# Substitutions in a minibinder directed at FlgN

The target is the flagellin biosynthesis protein FlgN from Lachnospiraceae.

Target sequence: MGDTTEDDAYVRILRESLEKKVELLKLISKENEVQKRVLIDETSTPDDLQATMDHKDGWVDQISTLDDGFSVIFNKVKPLLTDHKDKYRDEISRMKDLVREITDLTATIRKQEQENYKLLDQKFTGIRQQVKKIRKSQSAVSKYYKTMNGEYDSQFLDKSK

Starting minibinder sequence: MKEELKNIRNIIRFLLRAAQYALKRKENPELKEEIKDFAEDMEKVFKELKEIRKAVREAIKEAGGEVDEEEEEEDEEEDEEIEELLKKIKGR

The two are predicted to dock like this:
Amino acid sequence: MGDTTEDDAYVRILRESLEKKVELLKLISKENEVQKRVLIDETSTPDDLQATMDHKDGWVDQISTLDDGFSVIFNKVKPLLTDHKDKYRDEISRMKDLVREITDLTATIRKQEQENYKLLDQKFTGIRQQVKKIRKSQSAVSKYYKTMNGEYDSQFLDKSK
Amino acid sequence: MKEELKNIRNIIRFLLRAAQYALKRKENPELKEEIKDFAEDMEKVFKELKEIRKAVREAIKEAGGEVDEEEEEEDEEEDEEIEELLKKIKGR
């Protein structure tokens, strides 16, 4: 028995692993757009942001598992594809397309995450201004209450860098 | 005022969660250092927010007002979450 059925199964498993990786990367890319909207939208809640991170962490963990198994399967499949190119022509063409798609998705995800980091930094600047406004309001309220009670307190010094 | 303080705390928690996610990525060491510096700035803002909240509560009590005990417990729970995030980001 020449193990042809087992060889075909390894080639199929490798292709299916690549297809799963594309699916997971697409989910991550879509969630990066959700996260972008959460970071822009001032009405978003911490739970909205947490949900996006939990989803991405789950999909990244699945990709890590696929990547750990990839080398073992690839080492078994590579000589099959090299020695039997005509037999596996359609599988080779499909897997080349999948690798190109993975490369493109990875580049898109890197760009999305860089943009989301910039949005994070912009939000921090906005927080500093809101805290300044709150200090003014709290100081006015504290002065009102302390005037009623005969006390006075100094305001907090607020300096940006 | 209470809603503004809660909103700012929520935004701080957002940003720390995003920073924690960014730290998990095995990338650019320069980005990791920027994220830790960012978290230190956020810690200063958070500590100041806690002091403002404390001052408002004392002013209400001095004027004979009532302070909501359930709200105080909620604030403590959320503060603990933020403090835990800061510990994780700073590499404790």
């Amino acid at each position: 028995m020449g193990d042809t059925t087992e060889d075909d199964a390894y080639v199929r498993i490798l292709r299916e692993s690549l297809e799963k990786k594309v699916e997971l990367l697409k989910l991550i890319s879509k969630e990066n757009e959700v996260q972008k909207r959460v970071l822009i939208d001032e009405t978003s809640t911490p739970d909205d942001l947490q949900a996006t991170m939990d989803h991405k962490d789950g999909w990244v963990d699945q990709i890590s598992t696929l990547d750990d198994g990839f080398s073992v399967i690839f080492n078994k499949v590579k000589p099959l594809l090299t020695d039997h190119k005509d037999k596996y022509r359609d599988e080779i063409s499909r897997m080349k397309d999948l690798v190109r798609e993975i490369t493109d998705l990875t580049a898109t995800i890197r760009k999305q995450e860089q943009e989301n980091y910039k949005l994070l930094d912009q939000k921090f600047t906005g927080i500093r201004q809101q805290v300044k406004k709150i200090r003014k309001s709290q100081s006015a309220v504290s002065k009102y209450y302390k005037t009623m009670n005969g006390e006075y307190d100094s305001q907090f010094l607020d300096k940006s860098k | 005022m209470k809603e503004e303080l809660k909103n700012i705390r929520n935004i701080i928690r957002f940003l720390l969660r995003a920073a924690q996610y960014a730290l998990k990525r095995k990338e650019n060491p320069e980005l990791k250092e920027e994220i830790k510096d960012f978290a230190e700035d956020m810690e200063k803002v958070f500590k100041e927010l806690k002091e403002i909240r404390k001052a408002v509560r004392e002013a209400i009590k001095e004027a004979g007002g009532e302070v909501d005990e359930e709200e105080e417990e909620e604030d403590e729970e959320e503060d603990e979450e933020i403090e835990e995030l800061l510990k994780k980001i700073k590499g404790r």

All structures and changes in binding described here are computed predictions, not measurements.

## 1. R13->Y

The substitution replaces an arginine in the binder's first helix with tyrosine. The starting design, which is the initial baseline, has no reliable placement on FlgN, so R13 has no assignable partners. Introducing R13->Y leaves predicted affinity about the same. The placement remains uncertain, and the substitution is set aside.

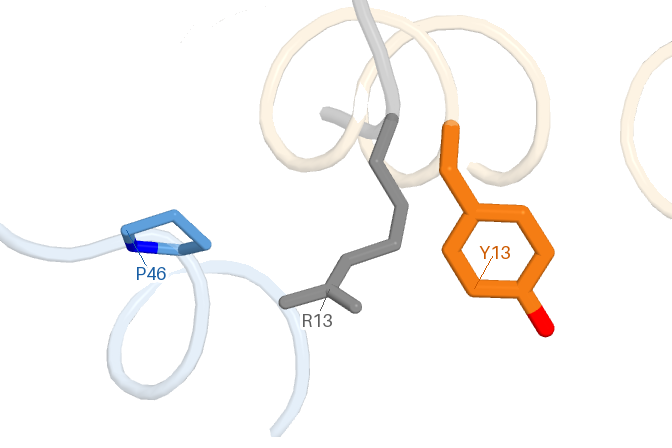
R13->Y near target P46, with the old side chain in gray, the new one in orange and the target in blue. The close-ups each come from a single predicted structure, whose polar contacts are dashed; the description keeps to bonds found in a majority of the models.

## 2. N10->Q

Binder N10, also in the first helix and without defined contacts, is lengthened by a methylene group. The N10->Q variant is predicted to bind about as strongly as the baseline. A longer reach for the same amide does not settle the binder on the target, and N10 stays.

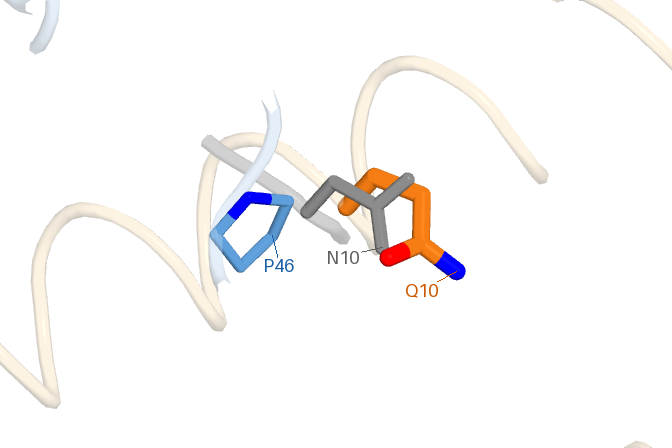
N10->Q, shown with target P46.

## 3. R13->A

Binder R13, still without an identifiable partner, is cut back to alanine. Incorporating R13->A is not expected to alter affinity. No dependable arrangement emerges with either a small or an aromatic replacement, which suggests that arginine here is not the main obstacle. The baseline stands.

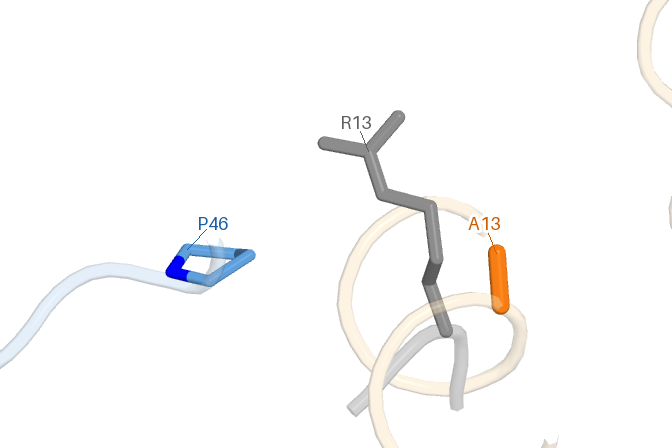
R13->A, shown with target P46.

## 4. E27->F

Binder E27 lies in the loop between the first and second helices and has no assignable contacts. Phenylalanine exchanges its negative charge for an aromatic ring. The predicted outcome of E27->F is an improvement in engagement of the target.

The binder now takes up a defined position. F27 rests against target L25, T106, I109 and E113, while its backbone forms a hydrogen bond with target R110. The ring probably anchors the loop on a largely nonpolar patch, where glutamate would be costly to bury and repelled by E113. This variant becomes the baseline.

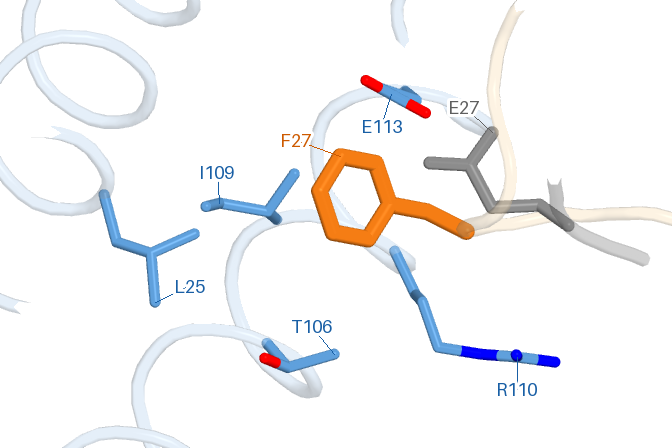
E27->F with target L25, T106, I109, R110 and E113, the old binder superimposed on the new pose.

## 5. E62->Q

Binder E62, in the second helix, only grazes target K146, and glutamine removes its charge while keeping its size. All told, the E62->Q variant is modelled to bind about as well as the baseline. Q62 brushes target Y145 and N149. Elsewhere, the salt bridge from binder D41 to target R128 disappears, apparently at little cost. E62 is retained.

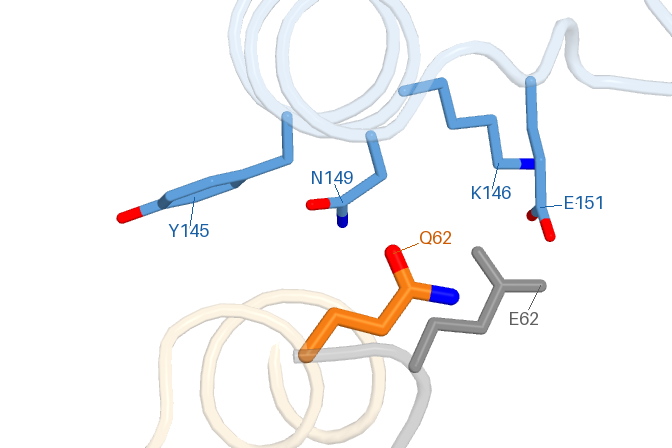
E62->Q with target Y145, K146, N149 and E151.

## 6. A63->I

The neighbouring binder residue, A63, makes marginal contact with target N149 and is enlarged to isoleucine. Following A63->I, the complex is predicted to be about equally stable. I63 finds no lasting partner, so its added hydrophobic surface presumably goes unused. The baseline is unchanged.

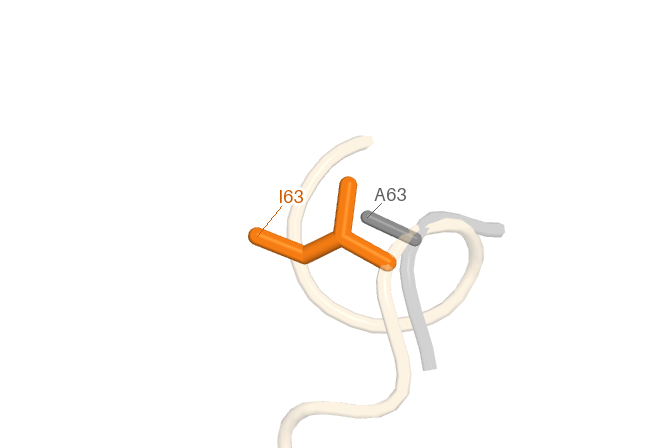
A63->I, with the old binder superimposed on the new pose and no target residue near enough to be drawn.

## 7. E48->F

Binder E48, midway along the second helix, lies against target V131 and R135. Introducing E48->F lowers predicted affinity, and the binder can no longer be placed reliably. Glutamate may suit this site because its methylene groups can meet valine while its charge complements arginine. A rigid ring lacks that charge and may not fit, so the exchange that helps at position 27 is rejected here.

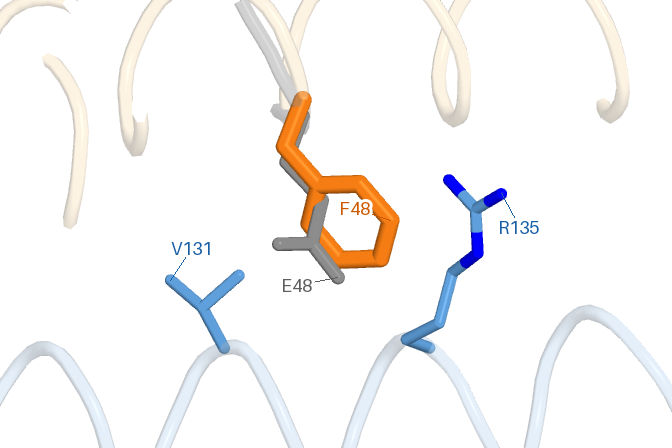
E48->F with target V131 and R135, the variant superimposed on the earlier design's pose.

## 8. E34->G

Binder E34, early in the second helix, leans on target Y117 and hydrogen-bonds to it through the backbone. Glycine removes the side chain altogether. The E34->G variant is computed to bind about as strongly as the baseline.

The backbone bond survives, suggesting that the glutamate side chain adds little. Binder V56 gains contact with target Q138, while binder L15 parts from target F124 and binder D41 loses its salt bridge to target R128. The substitution is not carried forward.

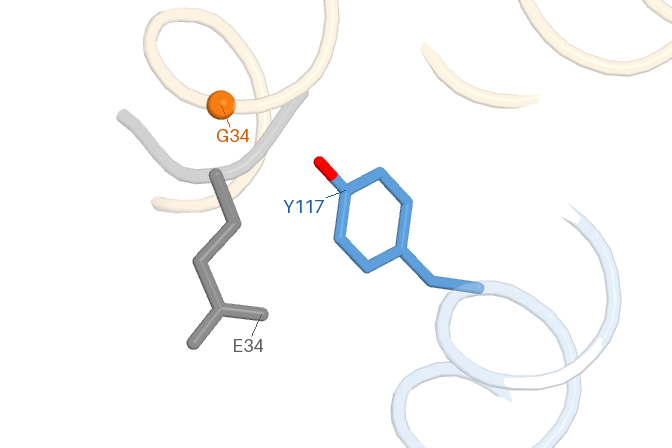
E34->G beside target Y117.

## 9. A55->S

Binder A55, in the second helix, sits against target Q138, and serine adds a hydroxyl group to it. Incorporating A55->S is expected to leave affinity much as it is. S55 keeps only a glancing contact with Q138, which implies that close packing here contributes little. A55 remains.

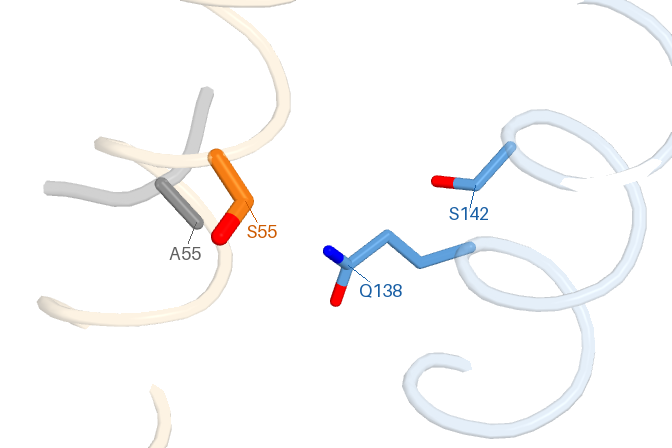
A55->S with target Q138 and S142.

## 10. I35->N

Binder I35, in the second helix, presses against target Y117. Asparagine is of broadly similar size but polar. The computed outcome of I35->N is a loss in target engagement, and the variant has no well-defined position on FlgN. A likely reason is that an amide, which is costly to strip of water, cannot replace hydrocarbon against the tyrosine ring. The baseline keeps I35.

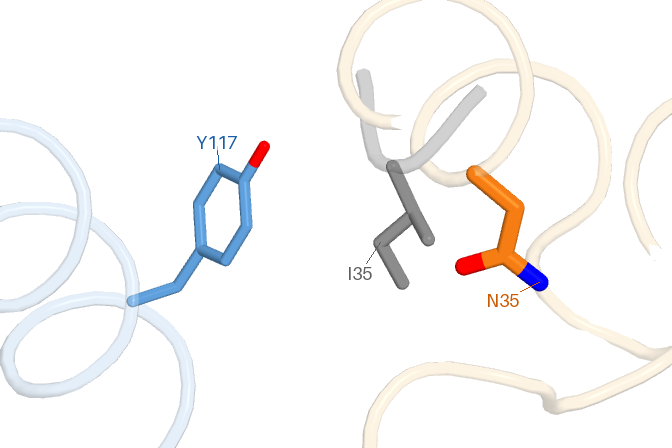
I35->N with target Y117, the variant superimposed on the earlier design's pose.

## 11. I11->W

Binder I11, in the first helix, touches target P46 and I127 and is replaced by the much larger tryptophan. All told, the I11->W variant is predicted to bind far more strongly.

W11 keeps those partners and also reaches target S44, T45, L49 and K123. The broad indole probably fills space that isoleucine leaves open, bridging target segments distant in sequence. Binder N7 and N10 settle onto target P46, and binder L15 trades target F124 for L49. These gains seem to outweigh the loss of binder Y21's contact with target D57 and binder N28's hydrogen bond to target E113. The baseline becomes I11->W/E27->F.

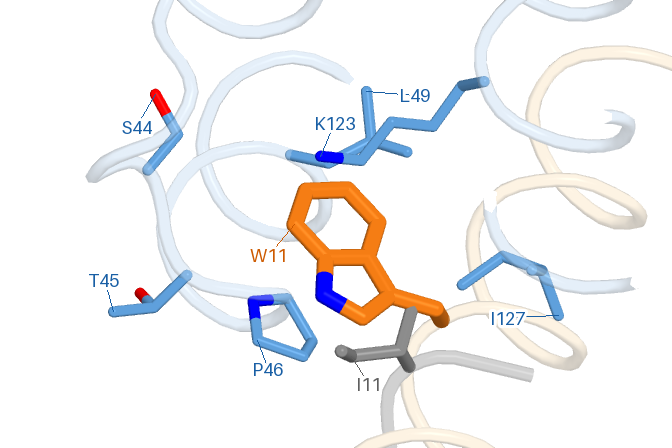
I11->W among target S44, T45, P46, L49, K123 and I127.

## 12. A55->L

Binder A55, still against target Q138, is now enlarged to leucine. Following A55->L, the modelled complex is about as stable as before. L55 meets the same glutamine, and binder N28 loses its hydrogen bond to the backbone of target R110. With serine and leucine both tolerated, position 55 appears undemanding in size and polarity. Alanine is kept.

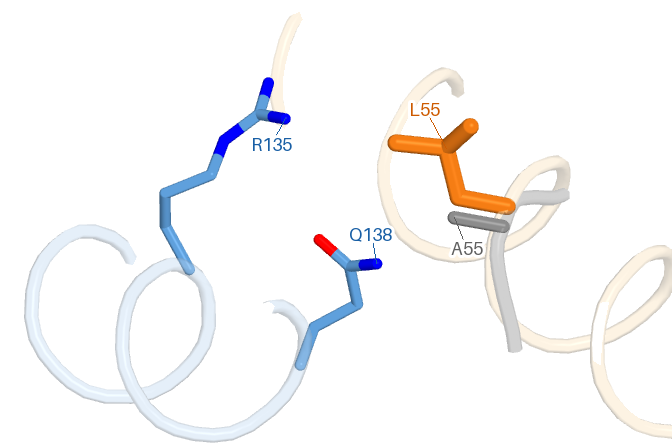
A55->L with target R135 and Q138.

## 13. A22->M

Binder A22, late in the first helix, has no persistent contact with FlgN. Methionine gives it a long, flexible, nonpolar side chain. Introducing A22->M greatly raises predicted affinity.

M22 fits against target E113, N116, Y117 and L120, plausibly occupying a gap that alanine cannot span. Binder F38 also gains contact with Y117 and L120, and binder N28 recovers its hydrogen bond to E113. Binder Y21 gives up its own bond to E113, while binder M1 and N28 lose packing against target S137 and Q114, respectively. The substitution joins the baseline.

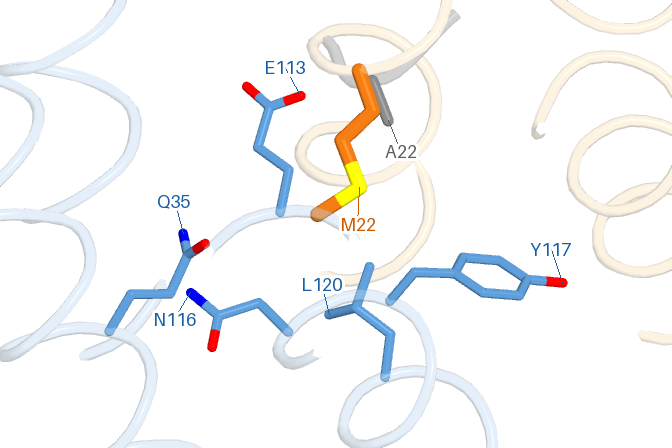
A22->M with target Q35, E113, N116, Y117 and L120.

## 14. N10->W

Binder N10 now rests on target P46 and is replaced by tryptophan. The N10->W variant is predicted to bind far less strongly than the baseline.

W10 touches target P46 and D47, but binder N7, L15 and R17 lose their packing against target P46, L49 and D54, respectively. The bulky ring may push the first helix out of its close fit. Glutamine, neutral in variant 2, is smaller and is assessed there in a binder with no settled fit to disturb. N10 stays.

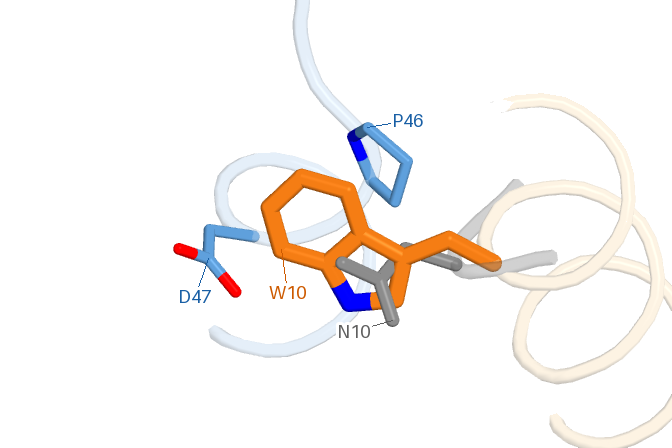
N10->W with target P46 and D47.

## 15. E34->P

Binder E34, which still lies against target Y117 and bonds to it through the backbone, becomes proline. Incorporating E34->P is not expected to change affinity appreciably. P34 preserves both interactions, and its ring is probably tolerated because it sits near the start of the helix. As with glycine, the side chain's identity seems to matter little. The baseline stands.

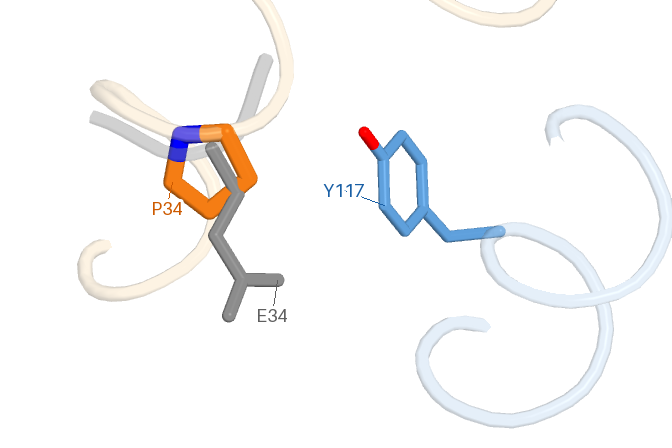
E34->P beside target Y117.

## 16. N28->Q

Binder N28, in the loop, contacts target R110 and forms hydrogen bonds with its backbone and with target E113 and Q114. Glutamine extends the same amide farther out. The predicted outcome of N28->Q is a loss in engagement.

Q28 still touches R110 but makes none of these bonds, probably because the longer side chain misplaces the amide. Binder Y21 gains a hydrogen bond to E113 and binder F27 packs against R110, evidently without compensating. N28 is retained.

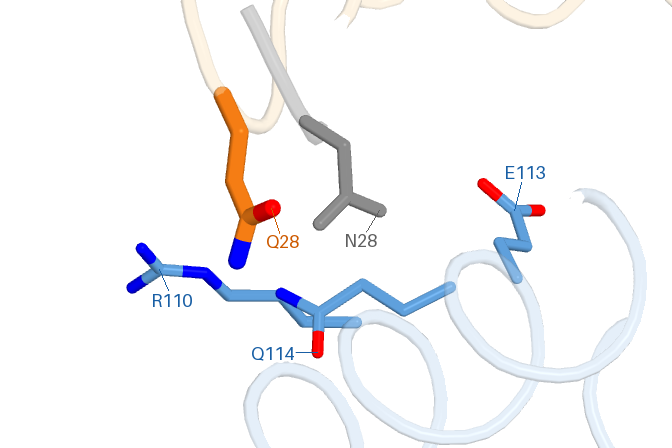
N28->Q with target R110, E113 and Q114.

## 17. E4->M

Binder E4, near the start of the first helix, lies against target I134 and is exchanged for nonpolar methionine. All told, the E4->M variant is modelled to bind much as the baseline does. M4 keeps that contact and adds the target's terminal K161, perhaps too exposed a partner to offer much burial. The substitution is not adopted.

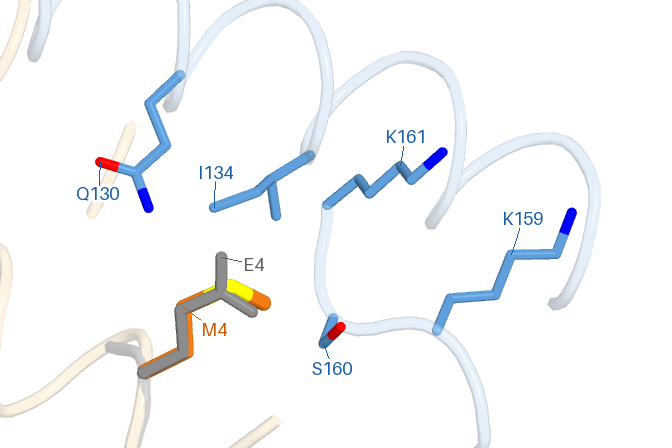
E4->M with target Q130, I134, K159, S160 and K161.

## The resulting design

The best design overall is I11->W/A22->M/E27->F. It is predicted to bind far better than the starting design, and its interface is modelled with confidence.

Final sequence: MKEELKNIRNWIRFLLRAAQYMLKRKFNPELKEEIKDFAEDMEKVFKELKEIRKAVREAIKEAGGEVDEEEEEEDEEEDEEIEELLKKIKGR

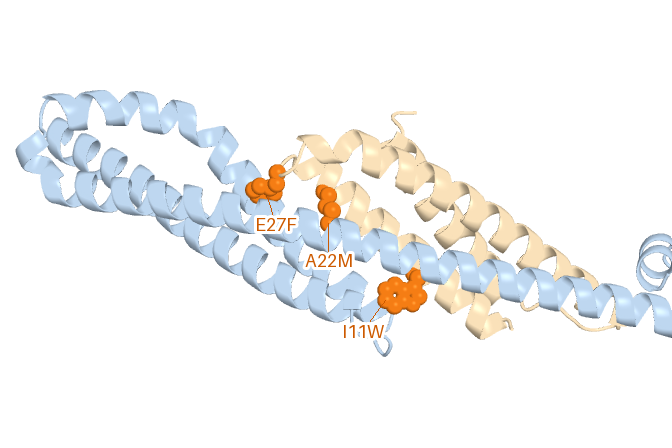
The whole final complex, with the target in pale blue, the binder in pale orange and the side chains that differ from the start as orange spheres.

## What FlgN asks of a binder

The predictions favor large hydrophobic side chains at binder positions 11, 22 and 27. Tryptophan at 11 spans target P46, L49, K123 and I127, methionine at 22 reaches target Y117 and L120, and phenylalanine at 27 covers target L25, T106 and I109.

Around these anchors, they favor nonpolar isoleucine at binder position 35 against target Y117, and the short amide of asparagine at 28 for hydrogen bonds to target R110, E113 and Q114. The final model also places binder F38, M42 and V45 against target F124, with salt bridges from binder R17 to target D54 and D57, binder R25 to target E113, and binder E51 to target R135, although no variant tests these binder positions.

The predictions disfavor tryptophan at binder position 10, phenylalanine at 48, a polar amide at 35 and a longer amide at 28. They are indifferent to the substitutions tried at 4, 34, 55, 62 and 63. Added bulk appears to help where FlgN offers unfilled, partly nonpolar surface, and to do harm where it disturbs a fit that is already close.